# Fitting an antibody to an NleG family effector

A surface that mixes exposed hydrophobic groups with charged and small polar ones poses a chemical problem: a binder must cover the former without denying the latter their hydrogen-bond partners. This site on an NleG family type III secretion effector from Escherichia coli is such a surface, with leucine, valine and proline lying among arginine, lysine and serine.

Target: RSTSKTPSYTKSVSWQHHPQSQESIQDKISQCKFPVSSGNFQCPPESIQCPITLERPEEGVFVKNSDSSAVCTLFDVDALSRVVNDGSVHPLTRAPITPSMIVKPEECKYDPARGSFIIKDS

Starting antibody Fv: VH: EVQLVESGGGLVQPGRSLRLSCTASGFTLTDYFMSWVRQAPGKGLEWVAEIFHNPRLRHTEYAESVKGRFTISRDDSKSIVYLQMNSLRTEDTALYYCTRTDDELDEINDYYYFYMDVWGKGTTVTVSS VL: DIQMTQSPSSVSASVGDRVTITCRASQSIKKGLNWYQQKPGKAPKLLIYAASSLQSGVPSRFSGSGSGTDFTLTISSLQPEDFASYFCQQGFFLFFTFGGGTKVEME

Predicted complex (target, then binder):
């Protein structure tokens, strides 16, 4: 009956998680980090820039945009570690960062139709 | 009617503190991120601080120019957002606006575009010897 | 931080003119560009969000376009009430940033 215009990010319960251990998130970063080079992926150069540093990382790590998302973002390892240590959120989605969001590079591929990295089908 | 009303501005000496209040009406405050934006006389707009809506993830963010000196908070039961401003400097002189932040989902990439859809009239803070 | 470069800083125009204001981001912000109008002594008012979505109650003579780094606000036929300052703002990255503003004034 109400004509509320509020299906927005801020009303979604899927973004509400119990706090995760910073150690468990940092462990996943260490396990999933990899050296980044321009030849790793068939993608435009801007797709391998970290949204925190605005530069291509020397060491990078992929993070899903949320626990339920198949879309991934590449981060500089040191920059992401600081976000996690500060207890902050995913810089693009404002979602809590969880260990399951942190994935290995072989789990990801570039999707030119989306212009983003995504999790490969298994 | 959706409204934001700021108060608490005034003239203060450098190094002192002020607390601004933003009283919200006409909407459920816990549905929205809230921000403070300031405008120095004759200048453009500068985002200052943001506070998340969700009690389980009550995250705050600050512009580098105010980090460590300003604290944003909210009292959802009173529908008020606060900005505690400590160690004030002359460069903090501005009209301070309270804003409501809404969003649009990008369903292709699962990220959001944020925008400030409601603004208060502002409250003036002057920091002068 | 994402830098927003807005141009021109001012434009002189007459009622009925087509006015175009541009905004450039230092990095792709996808469609996360918003436009605000501010009249003297008043608070900013949202016009366009997500690059091209018209806010409720805003006249259809206002339109926005662009994605990535280059964005445009267009007023198709300037009206007397449109003489104001206009600001772009990115809302994609965490830490909002505003452009420097464009003052639209009567010729």
């Amino acid at each position: 009956r109400s004509t509320s215009k509020t299906p927005s990010y801020t009303k979604s319960v899927s973004w509400q998680h119990h706090p995760q251990s910073q150690e468990s998130i940092q462990d996943k970063i260490s396990q999933c980090k990899f050296p980044v080079s321009s030849g790793n992926f068939q993608c435009p150069p801007e797709s391998i820039q970290c949204p925190i540093t605005l530069e291509r990382p020397e060491e990078g790590v992929f993070v899903k945009n949320s626990d339920s998302s198949a879309v991934c973002t590449l981060f500089d390892v040191d920059a992401l570690s600081r976000v996690v240590n500060d207890g902050s959120v995913h810089p693009l989605t404002r979602a809590p960062i969880t260990p399951s969001m942190i994935v290995k590079p072989e789990e990801c591929k570039y999707d030119p139709a989306r212009g983003s990295f995504i999790i490969k089908d298994s | 009617e959706v409204q934001l009303v700021e108060s608490g501005g005034g003239l203060v000496q450098p190094g002192r503190s002020l607390r601004l209040s933003c009283t919200a009406s006409g909407f459920t405050l816990t549905d929205y991120f809230m921000s403070w934006v300031r405008q120095a006389p004759g200048k453009g707009l500068e985002w200052v601080a943001e506070i998340f809506h969700n009690p389980r993830l009550r995250h705050t963010e600050y512009a580098e120019s105010v980090k460590g000196r300003f604290t944003i908070s909210r009292d959802d039961s009173k529908s008020i957002v606060y900005l505690q401003m400590n160690s004030l400097r002359t460069e903090d002189t501005a009209l301070y606006y309270c804003t409501r932040t809404d969003d649009e989902l990008d369903e292709i990439n699962d990220y959001y575009y944020f925008y400030m859809d409601v603004w208060g009239k502002g409250t003036t803070v002057t920091v002068s010897s | 931080d994402i830098q927003m470069t807005q141009s021109p800083s001012s434009v002189s125009a007459s009622v009925g003119d087509r006015v175009t204001i541009t905004c450039r981001a230092s990095q792709s912000i996808k469609k996360g560009l918003n436009w605000y109008q501010q009249k003297p002594g008043k608070a900013p008012k949202l016009l366009i969000y997500a690059a091209s979505s018209l806010q409720s109650g805003v006249p259809s003579r206002f339109s926005g376009s662009g994605s990535g780094t280059d964005f445009t606000l267009t007023i198709s036929s300037l009206q007397p009430e449109d003489f104001a300052s206009y600001f772009c703002q990115q809302g994609f990255f965490l830490f909002f940033t505003f452009g420097g503003g464009t003052k639209v004034e009567m010729e």

All structures and outcomes here come from predictions of the interface and its quality, with no experiment behind them. Numbering is sequential along each chain.

At the start, target R94 forms a salt bridge with heavy-chain E50 and lies against heavy-chain F33, F52 and F114 and light-chain L94. The long CDR-H3 loop reaches target N65, S69, R114 and S116, while the light chain covers target P51, L54, P91 and L92.

## 1. Heavy-chain F33S

Heavy-chain F33S, in CDR-H1, is superior to the starting design by the score. Phenylalanine rests against target Y9 and R94, whereas serine only grazes R94. Elsewhere, heavy-chain Y111 gains contact with target L92, and heavy-chain Y112 meets target T93 and forms a backbone-to-backbone hydrogen bond with L92. Removing the ring may let CDR-H3 settle closer, outweighing hydrogen bonds lost to target T10 and S88. This design becomes the running best.

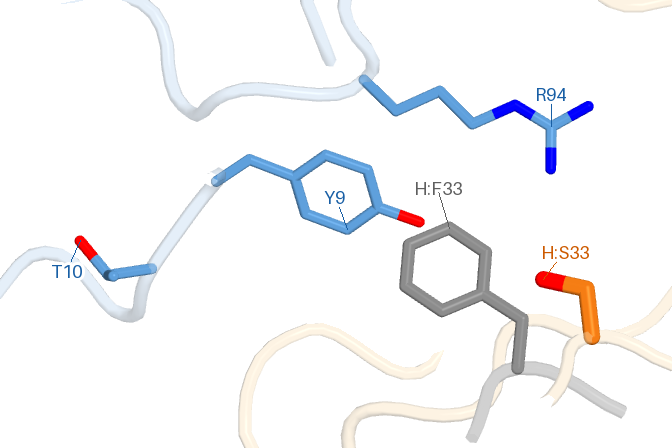
Heavy-chain F33S, with the old side chain in gray, the new one in orange, and target Y9, T10 and R94 in blue. Each close-up shows one of several predicted models, with close polar atoms joined by dashes; some don't hold up in repeat predictions, and the text doesn't count them.

## 2. Heavy-chain F114Y

In CDR-H3, heavy-chain F114Y leaves the score about level. Either ring lies against target R94, and the added hydroxyl finds no steady partner. Heavy-chain H53 gains contacts with target K11, without evident benefit. The running best keeps phenylalanine.

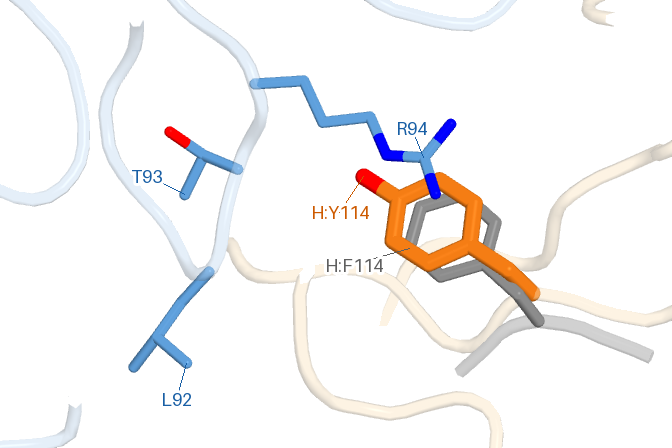
Heavy-chain F114Y beside target L92, T93 and R94.

## 3. Heavy-chain Y115Q

Heavy-chain Y115Q, the next position along, is on a par with the running best and is not kept. Neither side chain touches the target steadily, which probably explains the tolerance.

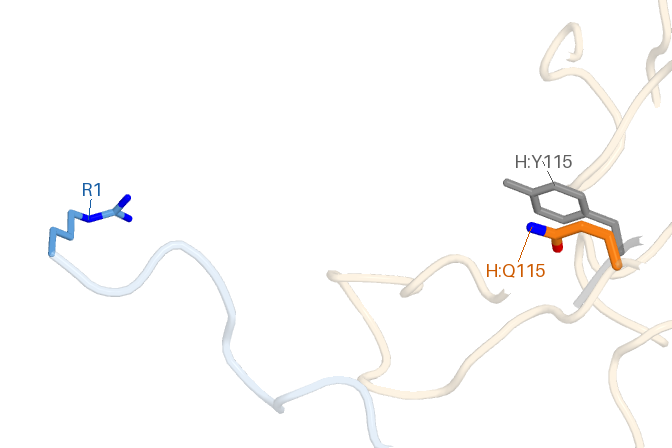
Heavy-chain Y115Q, shown with target R1.

## 4. Heavy-chain D31N

With heavy-chain D31N in CDR-H1, the score hardly moves. Aspartate has no stable target contact in the running best, and its neutral counterpart only brushes target K11. The charge seems to matter little, and aspartate stays.

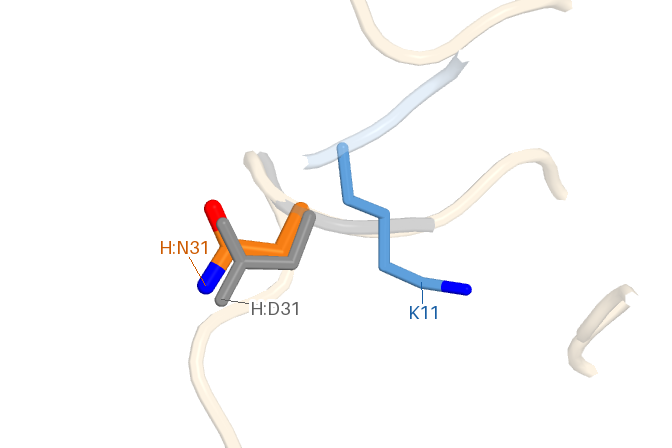
Heavy-chain D31N near target K11, with the old binder laid onto the new pose.

## 5. Heavy-chain F52N

The CDR-H2 substitution heavy-chain F52N is inferior by the score and is dropped. Phenylalanine covers target V89 and R94; asparagine leaves both and scarcely reaches target Y9. Arginine offers a flat guanidinium group and a hydrocarbon stem to pack against, and a short polar amide is probably a poor partner for these. New hydrogen bonds elsewhere, to target K11 and Y9, do not compensate.

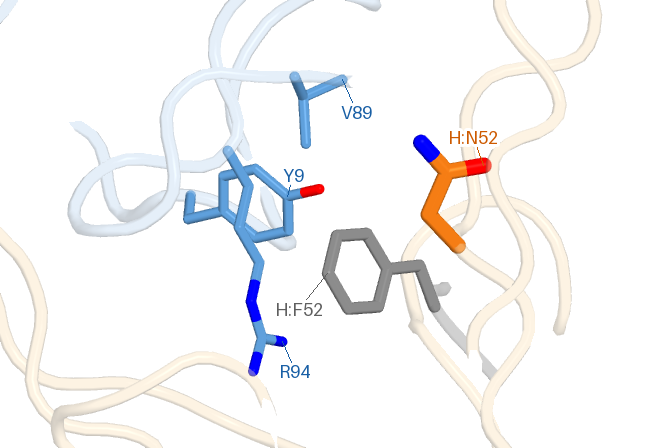
Heavy-chain F52N with target Y9, V89 and R94.

## 6. Light-chain Q27T

Light-chain Q27T, in CDR-L1, gives a design superior by the score. Glutamine leans on target L54, while the shorter threonine hydrogen-bonds to target Q49. A polar side chain thus finds a polar partner, and L54 still has light-chain I2 and F93 against it. That exchange plausibly explains the gain, although heavy-chain H53 also picks up contact with target K11. The running best now carries heavy-chain F33S and light-chain Q27T.

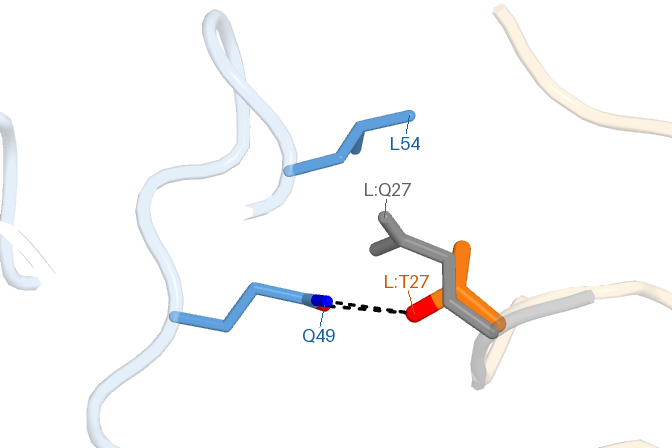
Light-chain Q27T with target Q49 and L54.

## 7. Heavy-chain N109F

Heavy-chain N109F, in CDR-H3, is far inferior by the score. The residue's backbone still bonds to target N65, but its hydrogen bond to target S116 gives way to a ring lying across target R114, G115 and S116. Heavy-chain D103 also loses its packing against target S8. Broader contact apparently cannot replace the polar pairing, and asparagine is retained.

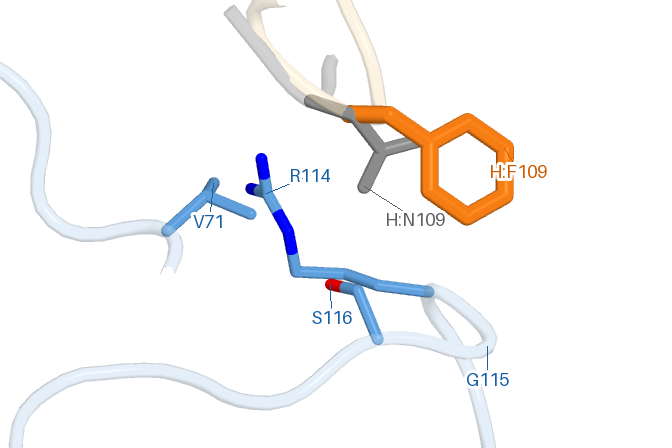
Heavy-chain N109F with target V71, R114, G115 and S116.

## 8. Heavy-chain D31P

Heavy-chain D31P makes no appreciable difference to the score. In the current running best, the aspartate's backbone hydrogen-bonds to target K11; proline instead touches target T6. Heavy-chain S33 gains a hydrogen bond to target Y9, while heavy-chain D102 loses its salt bridge to K11. Gains and losses seem to cancel, and proline is not adopted.

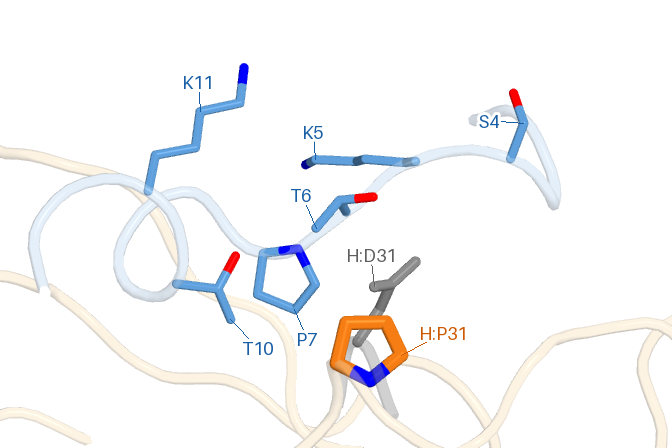
Heavy-chain D31P with target residues including T6, P7, T10 and K11.

## 9. Heavy-chain F52I

Heavy-chain F52I roughly matches the running best, which stays as it is. Isoleucine gives up target V89 but remains against target R94, and neighbouring heavy-chain H53 loses its contacts with target T10 and K11. Set beside the asparagine result, this suggests that position 52 needs hydrophobic bulk against R94, with aromaticity optional.

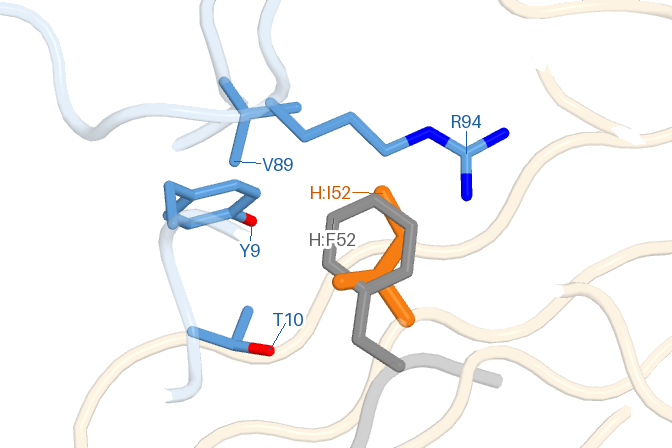
Heavy-chain F52I with target Y9, T10, V89 and R94.

## 10. Heavy-chain D110L

Making heavy-chain D110L in CDR-H3 yields a design greatly inferior by the score. Leucine still touches target S69 but cannot hydrogen-bond to it as aspartate does. Heavy-chain Y111 also loses its contact with target L92, and heavy-chain Y112 its backbone bond to that residue. The aspartate may therefore hold the adjoining loop in place. It is retained.

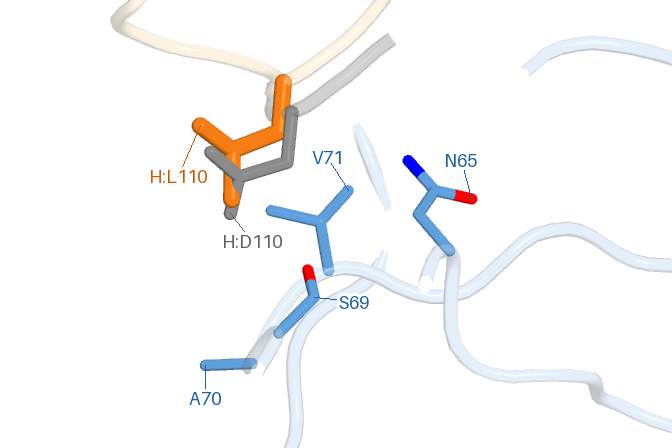
Heavy-chain D110L with target N65, S69, A70 and V71.

## 11. Heavy-chain N109L

Heavy-chain N109L is inferior by a wide margin in the score and is discarded. Leucine preserves the backbone bond to target N65 and meets target R114, but forfeits the hydrogen bond to target S116. Backbone bonds from heavy-chain I108 to R114 and from heavy-chain Y112 to target L92 also vanish. An aromatic and an aliphatic replacement fare alike, which points to a need for a compact polar side chain.

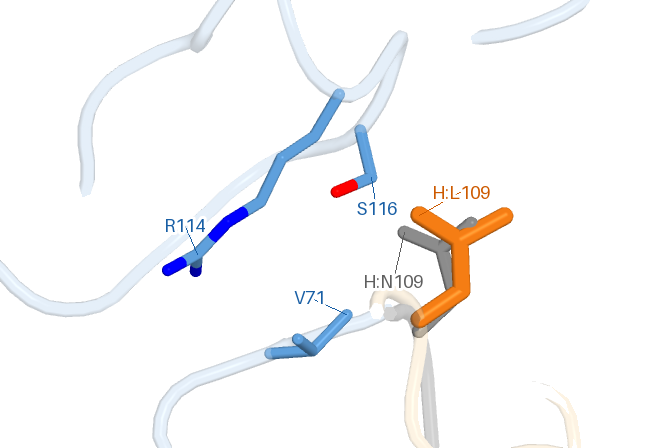
Heavy-chain N109L with target V71, R114 and S116.

## 12. Heavy-chain R56I

After heavy-chain R56I in CDR-H2, the score is essentially unchanged. Arginine lies against target W15, whereas isoleucine meets target Q16. Heavy-chain N54 takes up contact with W15, perhaps cushioning the change. The running best keeps arginine.

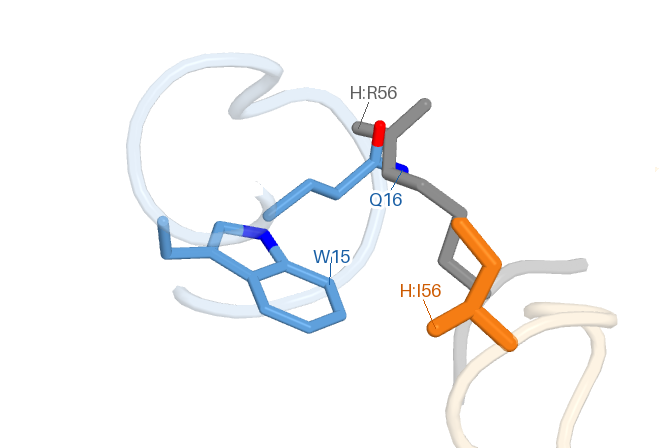
Heavy-chain R56I beside target W15 and Q16.

## 13. Heavy-chain D31Y

Heavy-chain D31Y is neither superior nor inferior by the score, and is left behind. The backbone bond to target K11 is replaced by packing against target V13. Heavy-chain D103 gains a salt bridge to K11 as heavy-chain D102 loses one to target K5. This end of the target appears to allow several comparable arrangements.

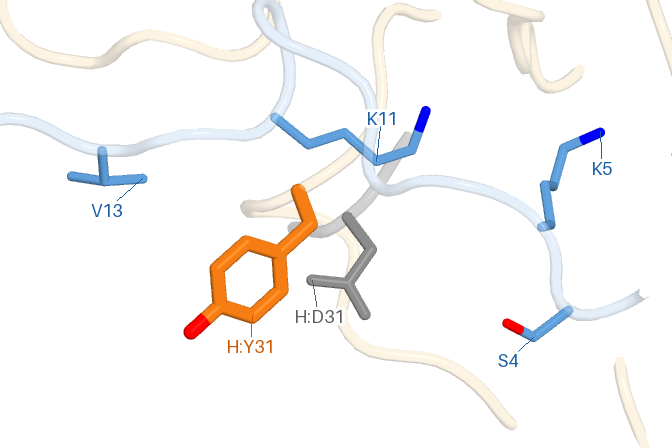
Heavy-chain D31Y with target S4, K5, K11 and V13.

## 14. Heavy-chain L105F

The CDR-H3 substitution heavy-chain L105F scores much like the running best. Leucine has no lasting target contact, while the larger phenylalanine reaches target T6. This extra touch seems too peripheral to matter, and leucine stays.

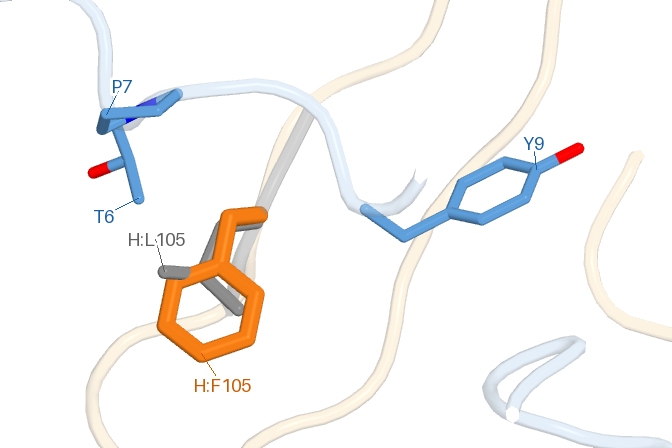
Heavy-chain L105F with target T6, P7 and Y9.

## 15. Heavy-chain F114Y

Heavy-chain F114Y, now in a design carrying light-chain T27, again scores about level. Both rings rest on target R94. Heavy-chain D102 loses its salt bridge to target K11 and heavy-chain D103 its contacts with target S8, suggesting that these contribute little. The substitution is not carried forward.

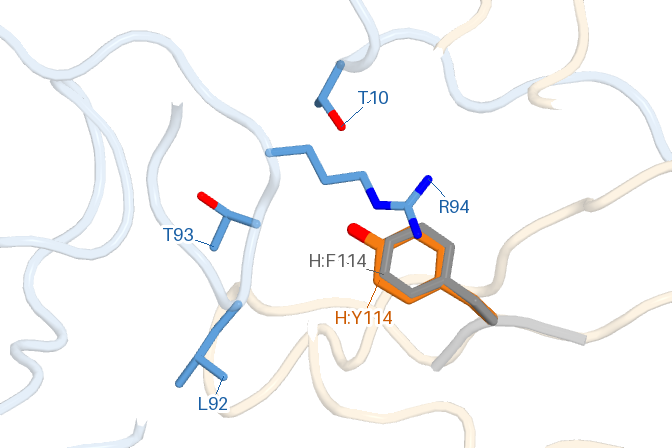
Heavy-chain F114Y with target T10, L92, T93 and R94.

## What this target wants from a binder

The overall best design carries heavy-chain F33S and light-chain Q27T. It is far superior to the start by the score, and its interface is predicted with confidence.

Final antibody Fv: VH: EVQLVESGGGLVQPGRSLRLSCTASGFTLTDYSMSWVRQAPGKGLEWVAEIFHNPRLRHTEYAESVKGRFTISRDDSKSIVYLQMNSLRTEDTALYYCTRTDDELDEINDYYYFYMDVWGKGTTVTVSS VL: DIQMTQSPSSVSASVGDRVTITCRASTSIKKGLNWYQQKPGKAPKLLIYAASSLQSGVPSRFSGSGSGTDFTLTISSLQPEDFASYFCQQGFFLFFTFGGGTKVEME

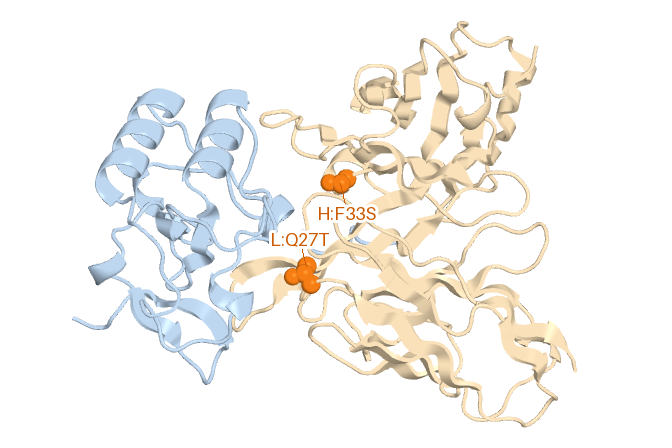
The final complex, with the target in pale blue, the binder in pale orange, and the side chains that differ from the start as orange spheres.

The predictions favor compact hydrogen-bonding residues opposite the serines that CDR-H3 reaches: heavy-chain N109 for target S116 and heavy-chain D110 for target S69. Around target R94 they favor hydrophobic bulk at heavy-chain 52, accept phenylalanine or tyrosine at heavy-chain 114, and prefer a small serine to phenylalanine at heavy-chain 33. At light-chain 27 they favor a short polar side chain that can bond to target Q49.

The modelled interface also rests on the salt bridge from heavy-chain E50 to target R94, and on heavy-chain Y111 and Y112 and light-chain F92, F93 and L94 around target P91 to R94, although no substitution tests these positions. The changes tried at heavy-chain 31, 56, 105 and 115 are tolerated but bring no predicted gain.

The predictions argue against a small polar residue at heavy-chain 52 and, most strongly, against trading the hydrogen bonds at heavy-chain 109 and 110 for hydrophobic contact.